The target is a toxin-antitoxin system toxin component from the Rhizobium/Agrobacterium group, or possibly one domain of it.

Target sequence: MTEKKVAHYPLEDVFACIDEDDVRATYTAYDGADDLGIETLDEMCEVIRKLTSGDLHKSMTTHADDTIWQDVYRPFIDATTQAYIKLTITNGLLIVSFKEK

Starting nanobody, numbered sequentially along the chain: DVQLVESGGGVVQPGGSLRLSCVASGYTFSYLSFGWYRQAPGKEREKVAHISISRKANYADSAKGRFTISRDESKNTVYLQMNSLRPEDTAAYYCRAVIPYRNREYWGQGTLVTVSS

Folding the sequences together gives this model.
Amino acid sequence: MTEKKVAHYPLEDVFACIDEDDVRATYTAYDGADDLGIETLDEMCEVIRKLTSGDLHKSMTTHADDTIWQDVYRPFIDATTQAYIKLTITNGLLIVSFKEK
Amino acid sequence: DVQLVESGGGVVQPGGSLRLSCVASGYTFSYLSFGWYRQAPGKEREKVAHISISRKANYADSAKGRFTISRDESKNTVYLQMNSLRPEDTAAYYCRAVIPYRNREYWGQGTLVTVSS
């Protein structure tokens, strides 16, 4: 497992996947988003579209495969609520986690 | 397909209360999350409240402290308890159901709430 403090997947590539409607989410991401009142994949994408590089917390490889990177963002989605959003690009954008921090 | 029927709207004086109901059918109730939205004349539809499958509630700032969303699994019904109503709460209120893993959403026909003297 390797970590870095810079995004592995530039946000422009993330946004391109959204623009192409090439996005999936895990069940875990759907459940976490639902608890935040974010009900659909399109709504998750609306939040992700607002990410900036300043929202990045870290990037890390998975334990099982050190060639697969995941970028973790911690944006504020309103004045009091901070989200934890984990992304990877593998045959399109995969929303790995989407939950309250 | 999910079918949603709202009821409980009406005319009420400022400071009054109403309880809106949304009866869901056509899908397993426990697999749905729900929201209440409203649209006043000349304004965009806005979210008022949401209740997750795990029964976690979220509220718009305009609703916090006055409105309560709840769900009753035994009646396949979602409620919006609206207290301390004000003229600016006047709107058509809509129930929304979502099947999260299928990225599908469904809307009711709406119920009208009028708050006036």

All structures and outcomes here are computed predictions, not laboratory measurements.

## Variant 1: positions 52 and 96

Together, p.Ser52Arg in CDR2 and p.Arg96Lys in CDR3 are predicted to weaken binding greatly, and the starting design remains the template. In that design, Ser52 lies against target Asp34 and Asp35 and hydrogen-bonds to the latter, while Arg96 forms salt bridges with target Glu39 and Glu43. The variant cannot be placed reliably on the target. Arginine may be too bulky for the serine's site despite its suitable charge, although either change could be responsible.

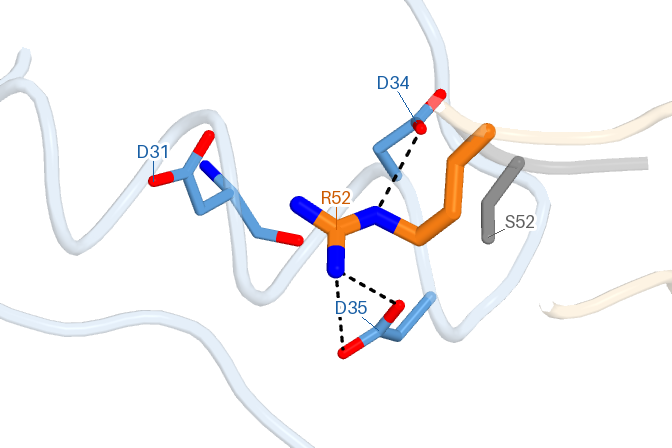
The p.Ser52Arg change near target Asp31, Asp34 and Asp35, with the old side chain gray, the new one orange and target residues blue. The close-ups each come from a single predicted structure, whose polar contacts are dashed; the text follows the consensus of the predictions, so the two can differ.

## Variant 2: positions 35 and 101

With p.Gly35Ser in CDR1 and p.Tyr101Phe in CDR3, predicted binding is essentially unchanged, so neither is kept. Ser35 adds a hydrogen bond to target Glu39, which glycine only grazes. Phe101 stays against target Tyr27 and Tyr30 but, lacking a hydroxyl, loses the hydrogen bond to Asp31. These effects may cancel, or both may be minor.

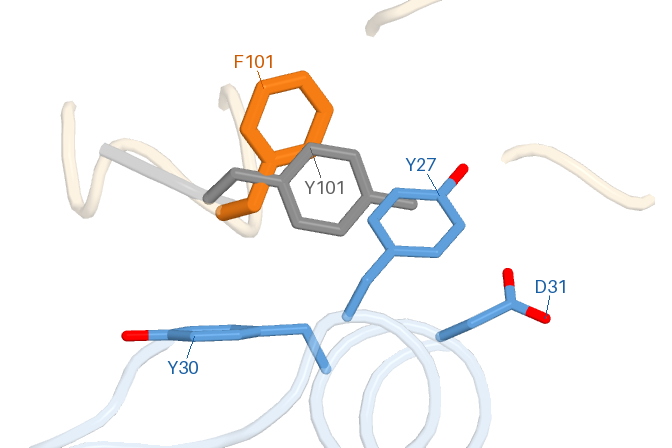
The p.Tyr101Phe change beside target Tyr27, Tyr30 and Asp31.

## Variant 3: positions 98 and 103

The CDR3 changes p.Val98Ile and p.Asn103Asp are expected to enhance affinity, and this variant becomes the template. Like valine, Ile98 rests against target Glu39. Asp103 retains the hydrogen bond to the backbone of target Leu41, now also nestles against that residue and Tyr30, and hydrogen-bonds to Tyr30. A closer fit at either position could account for the improvement.

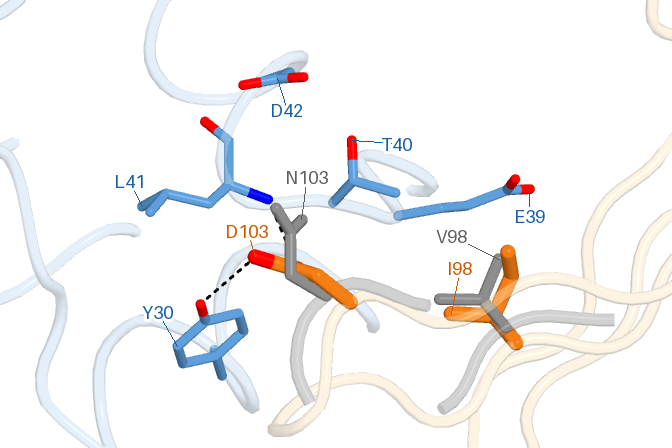
The p.Asn103Asp and p.Val98Ile changes among target Tyr30, Glu39, Thr40, Leu41 and Asp42.

## Variant 4: positions 52 and 103

Combining p.Ser52His with p.Asp103Leu brings a large predicted loss, and the template stands. No dependable arrangement of the complex emerges. Histidine may crowd target Asp34 and Asp35, and the leucine side chain cannot make aspartate's hydrogen bonds to target Tyr30 and Leu41. The two possibilities cannot be separated here.

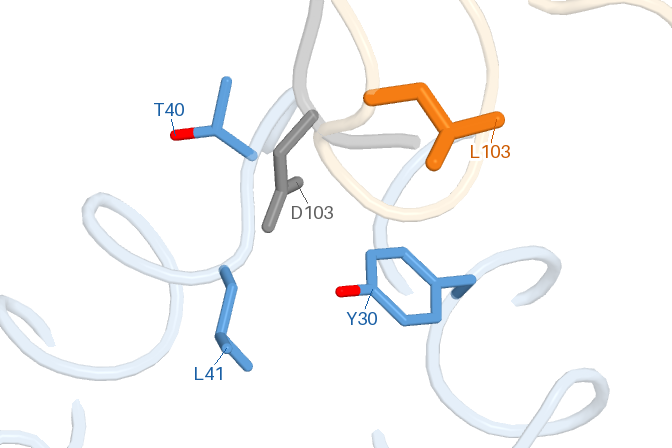
The p.Asp103Leu change, overlaid on the template's pose, near target Tyr30, Thr40 and Leu41.

## Variant 5: position 101

On its own, p.Tyr101Ala has no appreciable effect on predicted affinity and is not retained. Alanine still touches target Tyr27 and Tyr30 but gives up all contact with Asp31. The tyrosine's ring and hydrogen bond therefore seem to contribute little overall.

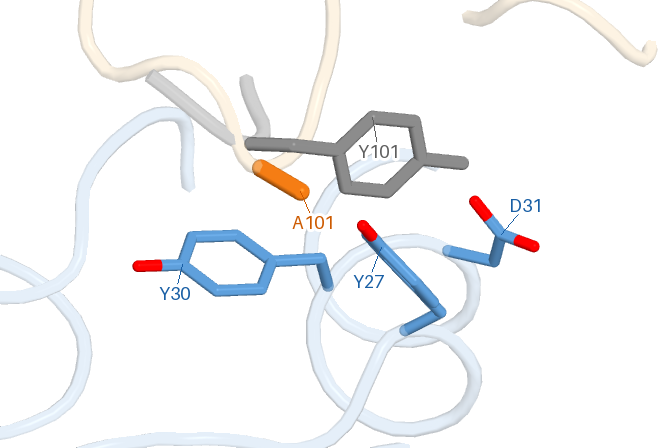
The p.Tyr101Ala change facing target Tyr27, Tyr30 and Asp31.

## Variant 6: positions 53 and 101

Introducing p.Ile53Thr in CDR2 alongside p.Tyr101Trp leaves expected affinity about level, and the template is unchanged. Residue 53 hydrogen-bonds to target Asp34 through its backbone, which threonine does equally. Trp101 contacts target Tyr27 and Tyr30 but not Asp31. Nearby, binder Pro100 gains contact with target Asp34, while Asp103 loses its hydrogen bond to target Tyr30. A larger ring at 101 offers no evident advantage.

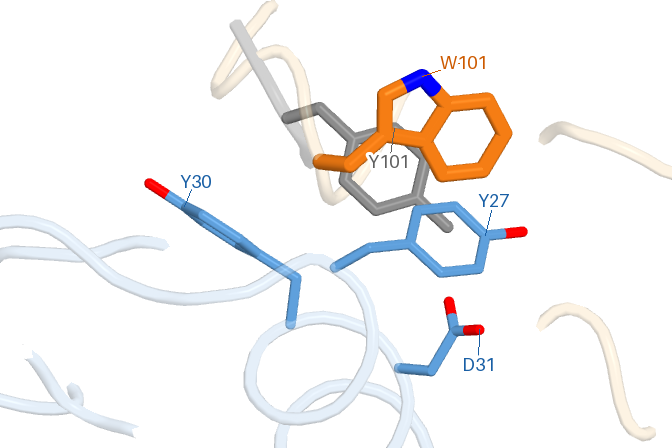
The p.Tyr101Trp change alongside target Tyr27, Tyr30 and Asp31.

## Variant 7: position 33

The CDR1 change p.Ser33His is predicted to weaken binding sharply and is discarded. Histidine preserves serine's hydrogen bond to target Asp34 and adds further contact with that residue, so the contacts do not explain the loss. One possibility is that the ring fits poorly where a small hydroxyl group suffices.

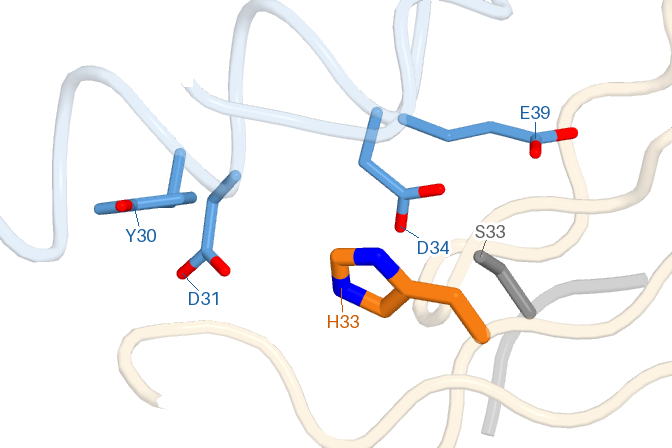
The p.Ser33His change near target Tyr30, Asp31, Asp34 and Glu39.

## Variant 8: position 101

The change p.Tyr101Arg yields a predicted gain and is carried into the template. Arginine keeps contact with target Tyr27, leaves Tyr30, and replaces the hydrogen bond to Asp31 with a salt bridge. Its positive charge plausibly suits this acidic helix better than the neutral side chains tried earlier.

The surrounding interface also adjusts. Binder framework residue Lys47 gains a salt bridge with target Glu43, and binder His50 and Pro100 settle against target Asp34. Meanwhile, His50 and Asp103 lose their hydrogen bonds to target Glu39 and Tyr30, respectively.

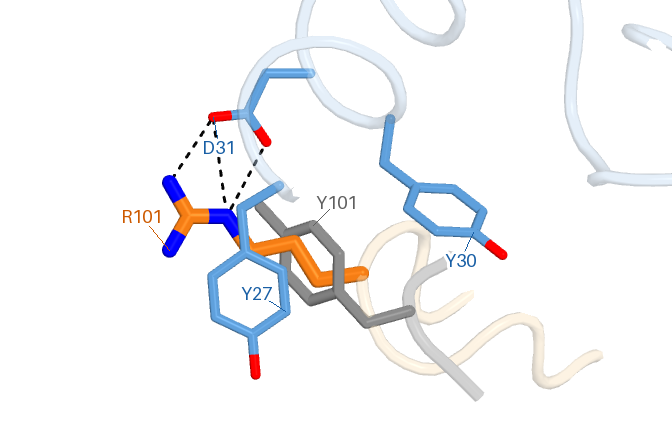
The p.Tyr101Arg change with target Tyr27, Tyr30 and Asp31.

## Variant 9: positions 52 and 100

Pairing p.Ser52Thr with p.Pro100Ser in CDR3 is expected to reduce affinity severely, so both are dropped. The modelled complex is too uncertain for its contacts to be read. Threonine keeps a hydroxyl, but its extra methyl group may not fit beside target Asp34 and Asp35. Replacing proline, which also meets Asp34, may instead loosen CDR3.

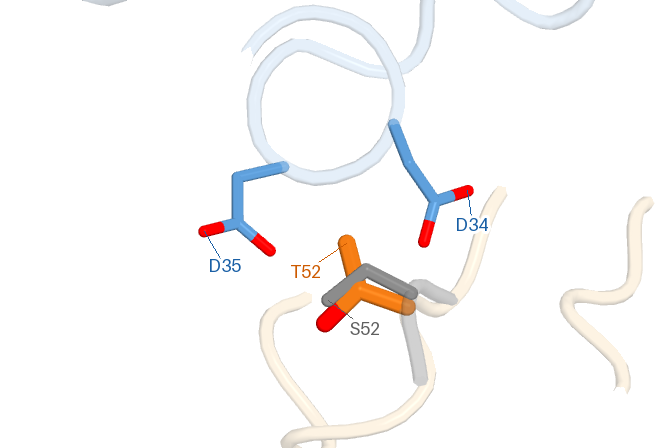
The p.Ser52Thr change, superimposed on the template's pose, beside target Asp34 and Asp35.

## Variant 10: positions 98 and 101

A predicted loss follows p.Ile98Asn with p.Arg101Val, leaving the template in place. Asn98 trades isoleucine's close contact with target Glu39 for a hydrogen bond to its backbone. Val101 still touches target Tyr27 but cannot form the salt bridge with Asp31. Binder His50 shifts contact from target Asp34 to a hydrogen bond with Glu39, and Asp103 from target Tyr30 to Thr40. The missing charge is a likely contributor, although Asn98 may share the cost.

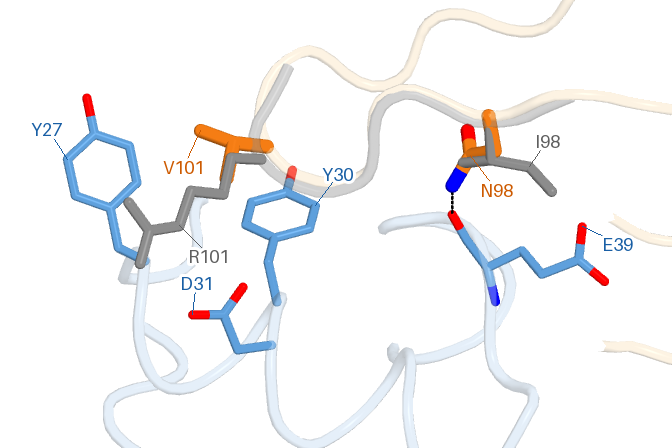
The p.Arg101Val and p.Ile98Asn changes near target Tyr27, Tyr30, Asp31 and Glu39.

## Variant 11: positions 57 and 96

Jointly, p.Ala57Thr in CDR2 and p.Arg96Lys are predicted to strengthen binding, and both enter the template. Neither alanine nor threonine at 57 makes lasting contact with the target. Lys96 keeps the salt bridge with target Glu39 but not that with Glu43, while binder His50 regains its hydrogen bond to Glu39 and loses some contact with Asp34. The contacts offer no clear reason for the gain. Lysine is tolerated here, however, which points to Arg52 as the likelier problem in variant 1.

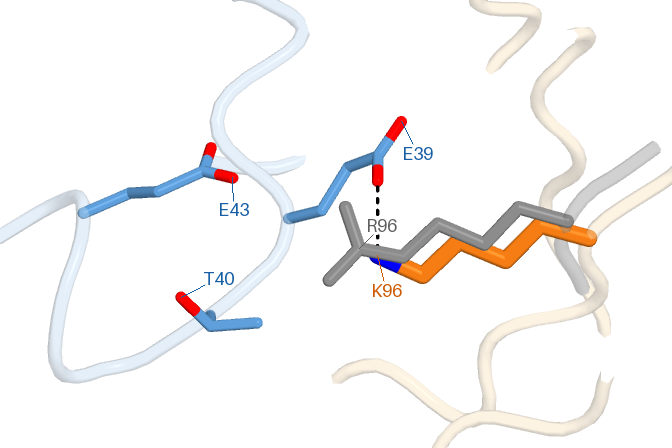
The p.Arg96Lys change next to target Glu39, Thr40 and Glu43.

## Variant 12: positions 53 and 103

The combination of p.Ile53Asn and p.Asp103Val is expected to reduce affinity substantially and is not adopted. Residue 53 loses its backbone hydrogen bond to target Asp34 and now only brushes it. Val103 remains against target Tyr30 but lacks the hydrogen bond to the Leu41 backbone. Extra contact between binder Arg101 and target Asp31 does not compensate. Either lost bond may matter, since each ties a different binder loop to the target.

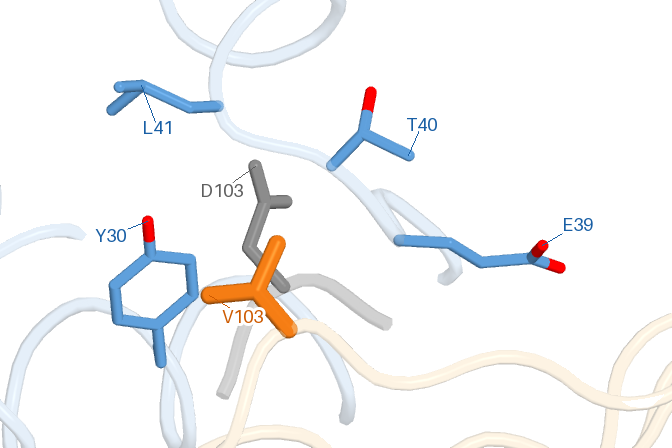
The p.Asp103Val change among target Tyr30, Glu39, Thr40 and Leu41.

## Variant 13: position 101

The change p.Arg101Lys is predicted to weaken binding, so the template keeps arginine. Lysine has the same contact with target Tyr27 and also forms a salt bridge with Asp31, leaving no obvious difference in contacts. Arginine's flat guanidinium group may engage the carboxylate and the aromatic ring better than a compact amino group does.

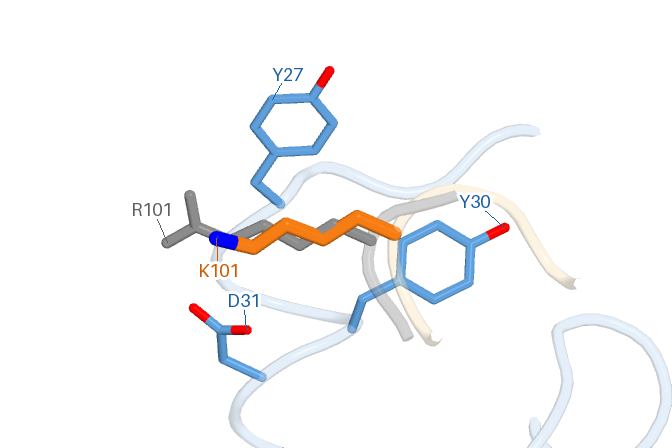
The p.Arg101Lys change opposite target Tyr27, Tyr30 and Asp31.

## Variant 14: positions 52 and 58

In CDR2, p.Ser52Arg with p.Asn58Asp produces a large predicted loss, and the template is retained. Once more, no credible placement is found. Asn58 in the template lies along target Leu36 and Gly37 and hydrogen-bonds to their backbone. Aspartate cannot donate such bonds and brings negative charge to an acidic surface, while Arg52 may again be too large.

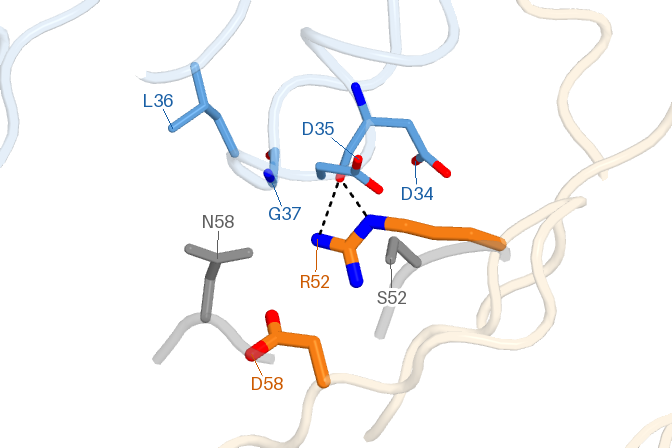
The p.Ser52Arg and p.Asn58Asp changes beside target Asp34, Asp35, Leu36 and Gly37.

## Variant 15: positions 100 and 101

Expected affinity falls with p.Pro100Gly and p.Arg101Ser, and neither is carried forward. Gly100 loses proline's contact with target Asp34 and only skims Tyr30 and Glu39. Ser101 touches target Tyr27 and Tyr30 but forfeits the salt bridge with Asp31. The lost charge, a more flexible loop, or both could be responsible.

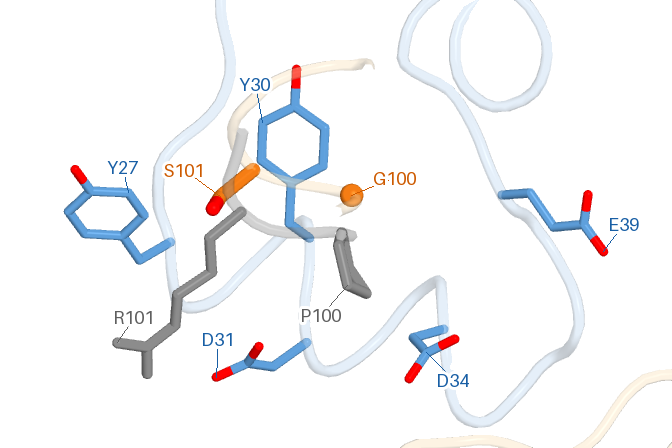
The p.Arg101Ser and p.Pro100Gly changes near target Tyr27, Tyr30, Asp31, Asp34 and Glu39.

## Variant 16: positions 58 and 100

Together, p.Asn58Asp and p.Pro100Met are expected to reduce affinity, so the template stays. Asp58 remains against target Leu36 and Gly37 without the backbone hydrogen bonds. Met100 keeps contact with target Asp34 and reaches Tyr30, Ile38, Glu39, Thr40 and Met44, but binder Asp103 loses its hold on Tyr30 and the Leu41 backbone. The broader contact apparently does not offset these losses. Because a complex is still modelled with Asp58, Arg52 is the stronger suspect in variant 14.

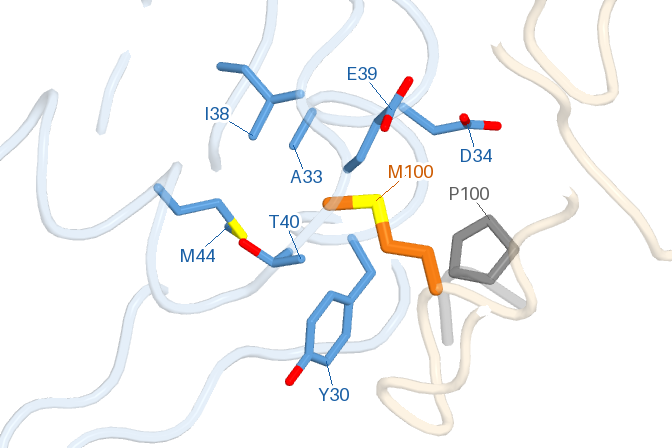
The p.Pro100Met change surrounded by target Tyr30, Asp34, Ile38, Glu39, Thr40 and Met44.

## Variant 17: position 58

With p.Asn58Arg, predicted binding is much the same, and the template is not replaced. Arginine keeps the contact and backbone hydrogen bond with target Leu36 but leaves Gly37. It extends to form a salt bridge with target Asp78 and a hydrogen bond with Thr81. The new interactions seem to balance those surrendered.

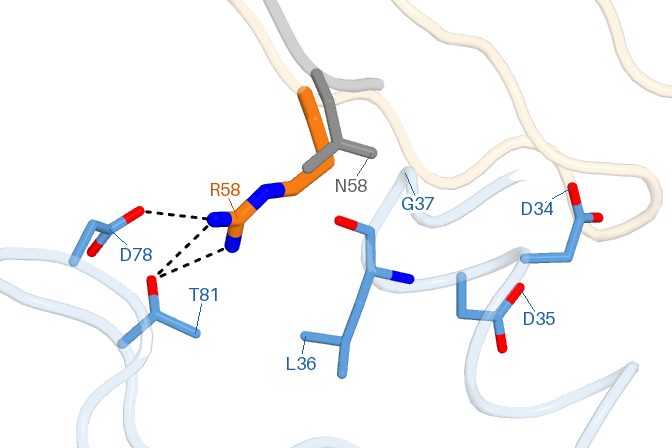
The p.Asn58Arg change with target Leu36, Gly37, Asp78 and Thr81.

## The resulting design

The best design overall is variant 11, which carries p.Ala57Thr, p.Arg96Lys, p.Val98Ile, p.Tyr101Arg and p.Asn103Asp. It shows a large predicted gain over the starting nanobody, and its interface is modelled with confidence.

Final sequence: DVQLVESGGGVVQPGGSLRLSCVASGYTFSYLSFGWYRQAPGKEREKVAHISISRKTNYADSAKGRFTISRDESKNTVYLQMNSLRPEDTAAYYCKAIIPRRDREYWGQGTLVTVSS

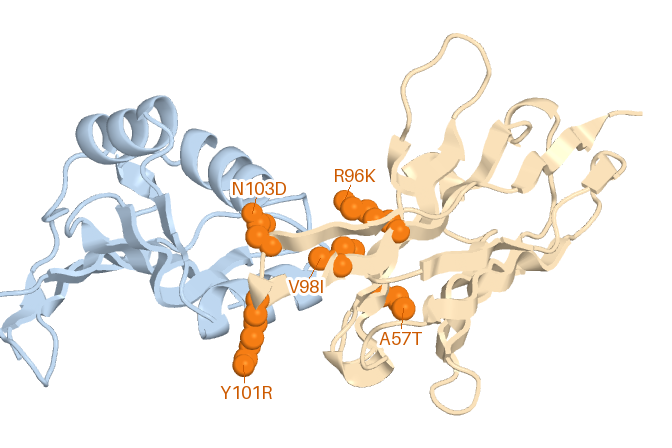
The whole final complex, with the target pale blue, the binder pale orange and side chains that differ from the start as orange spheres.

## What the target favors

The predictions favor small hydrogen-bonding side chains against the target's helical Asp34 and Asp35, supplied by binder Ser33, Ser52 and Ser54 and supported by His50 and the backbone of residue 53. Around the target's Gly37–Glu39 loop and Glu43, they favor positive or polar partners, including binder Tyr37, Lys47, His50 and Lys96. At binder position 58, a hydrogen-bond donor appears suitable, with asparagine and arginine faring alike.

In CDR3, the clearest predicted preference is for Arg101 opposite target Asp31, which even lysine does not match. The favored loop also has a nonpolar Ile98 against target Glu39, Pro100 against Asp34, and a polar Asp103 bonded to the Leu41 backbone, although none of these is tested alone.

The predictions argue against histidine at binder position 33 and against enlarging Ser52, every replacement of which accompanies an unresolved complex. They also disfavor nonpolar residues at 103, aspartate at 58, asparagine at 53 or 98, and loss of Pro100. Apart from position 33, these cautions rest on paired changes. Overall, well-placed charge and preserved backbone hydrogen bonds appear to serve this target better than added bulk.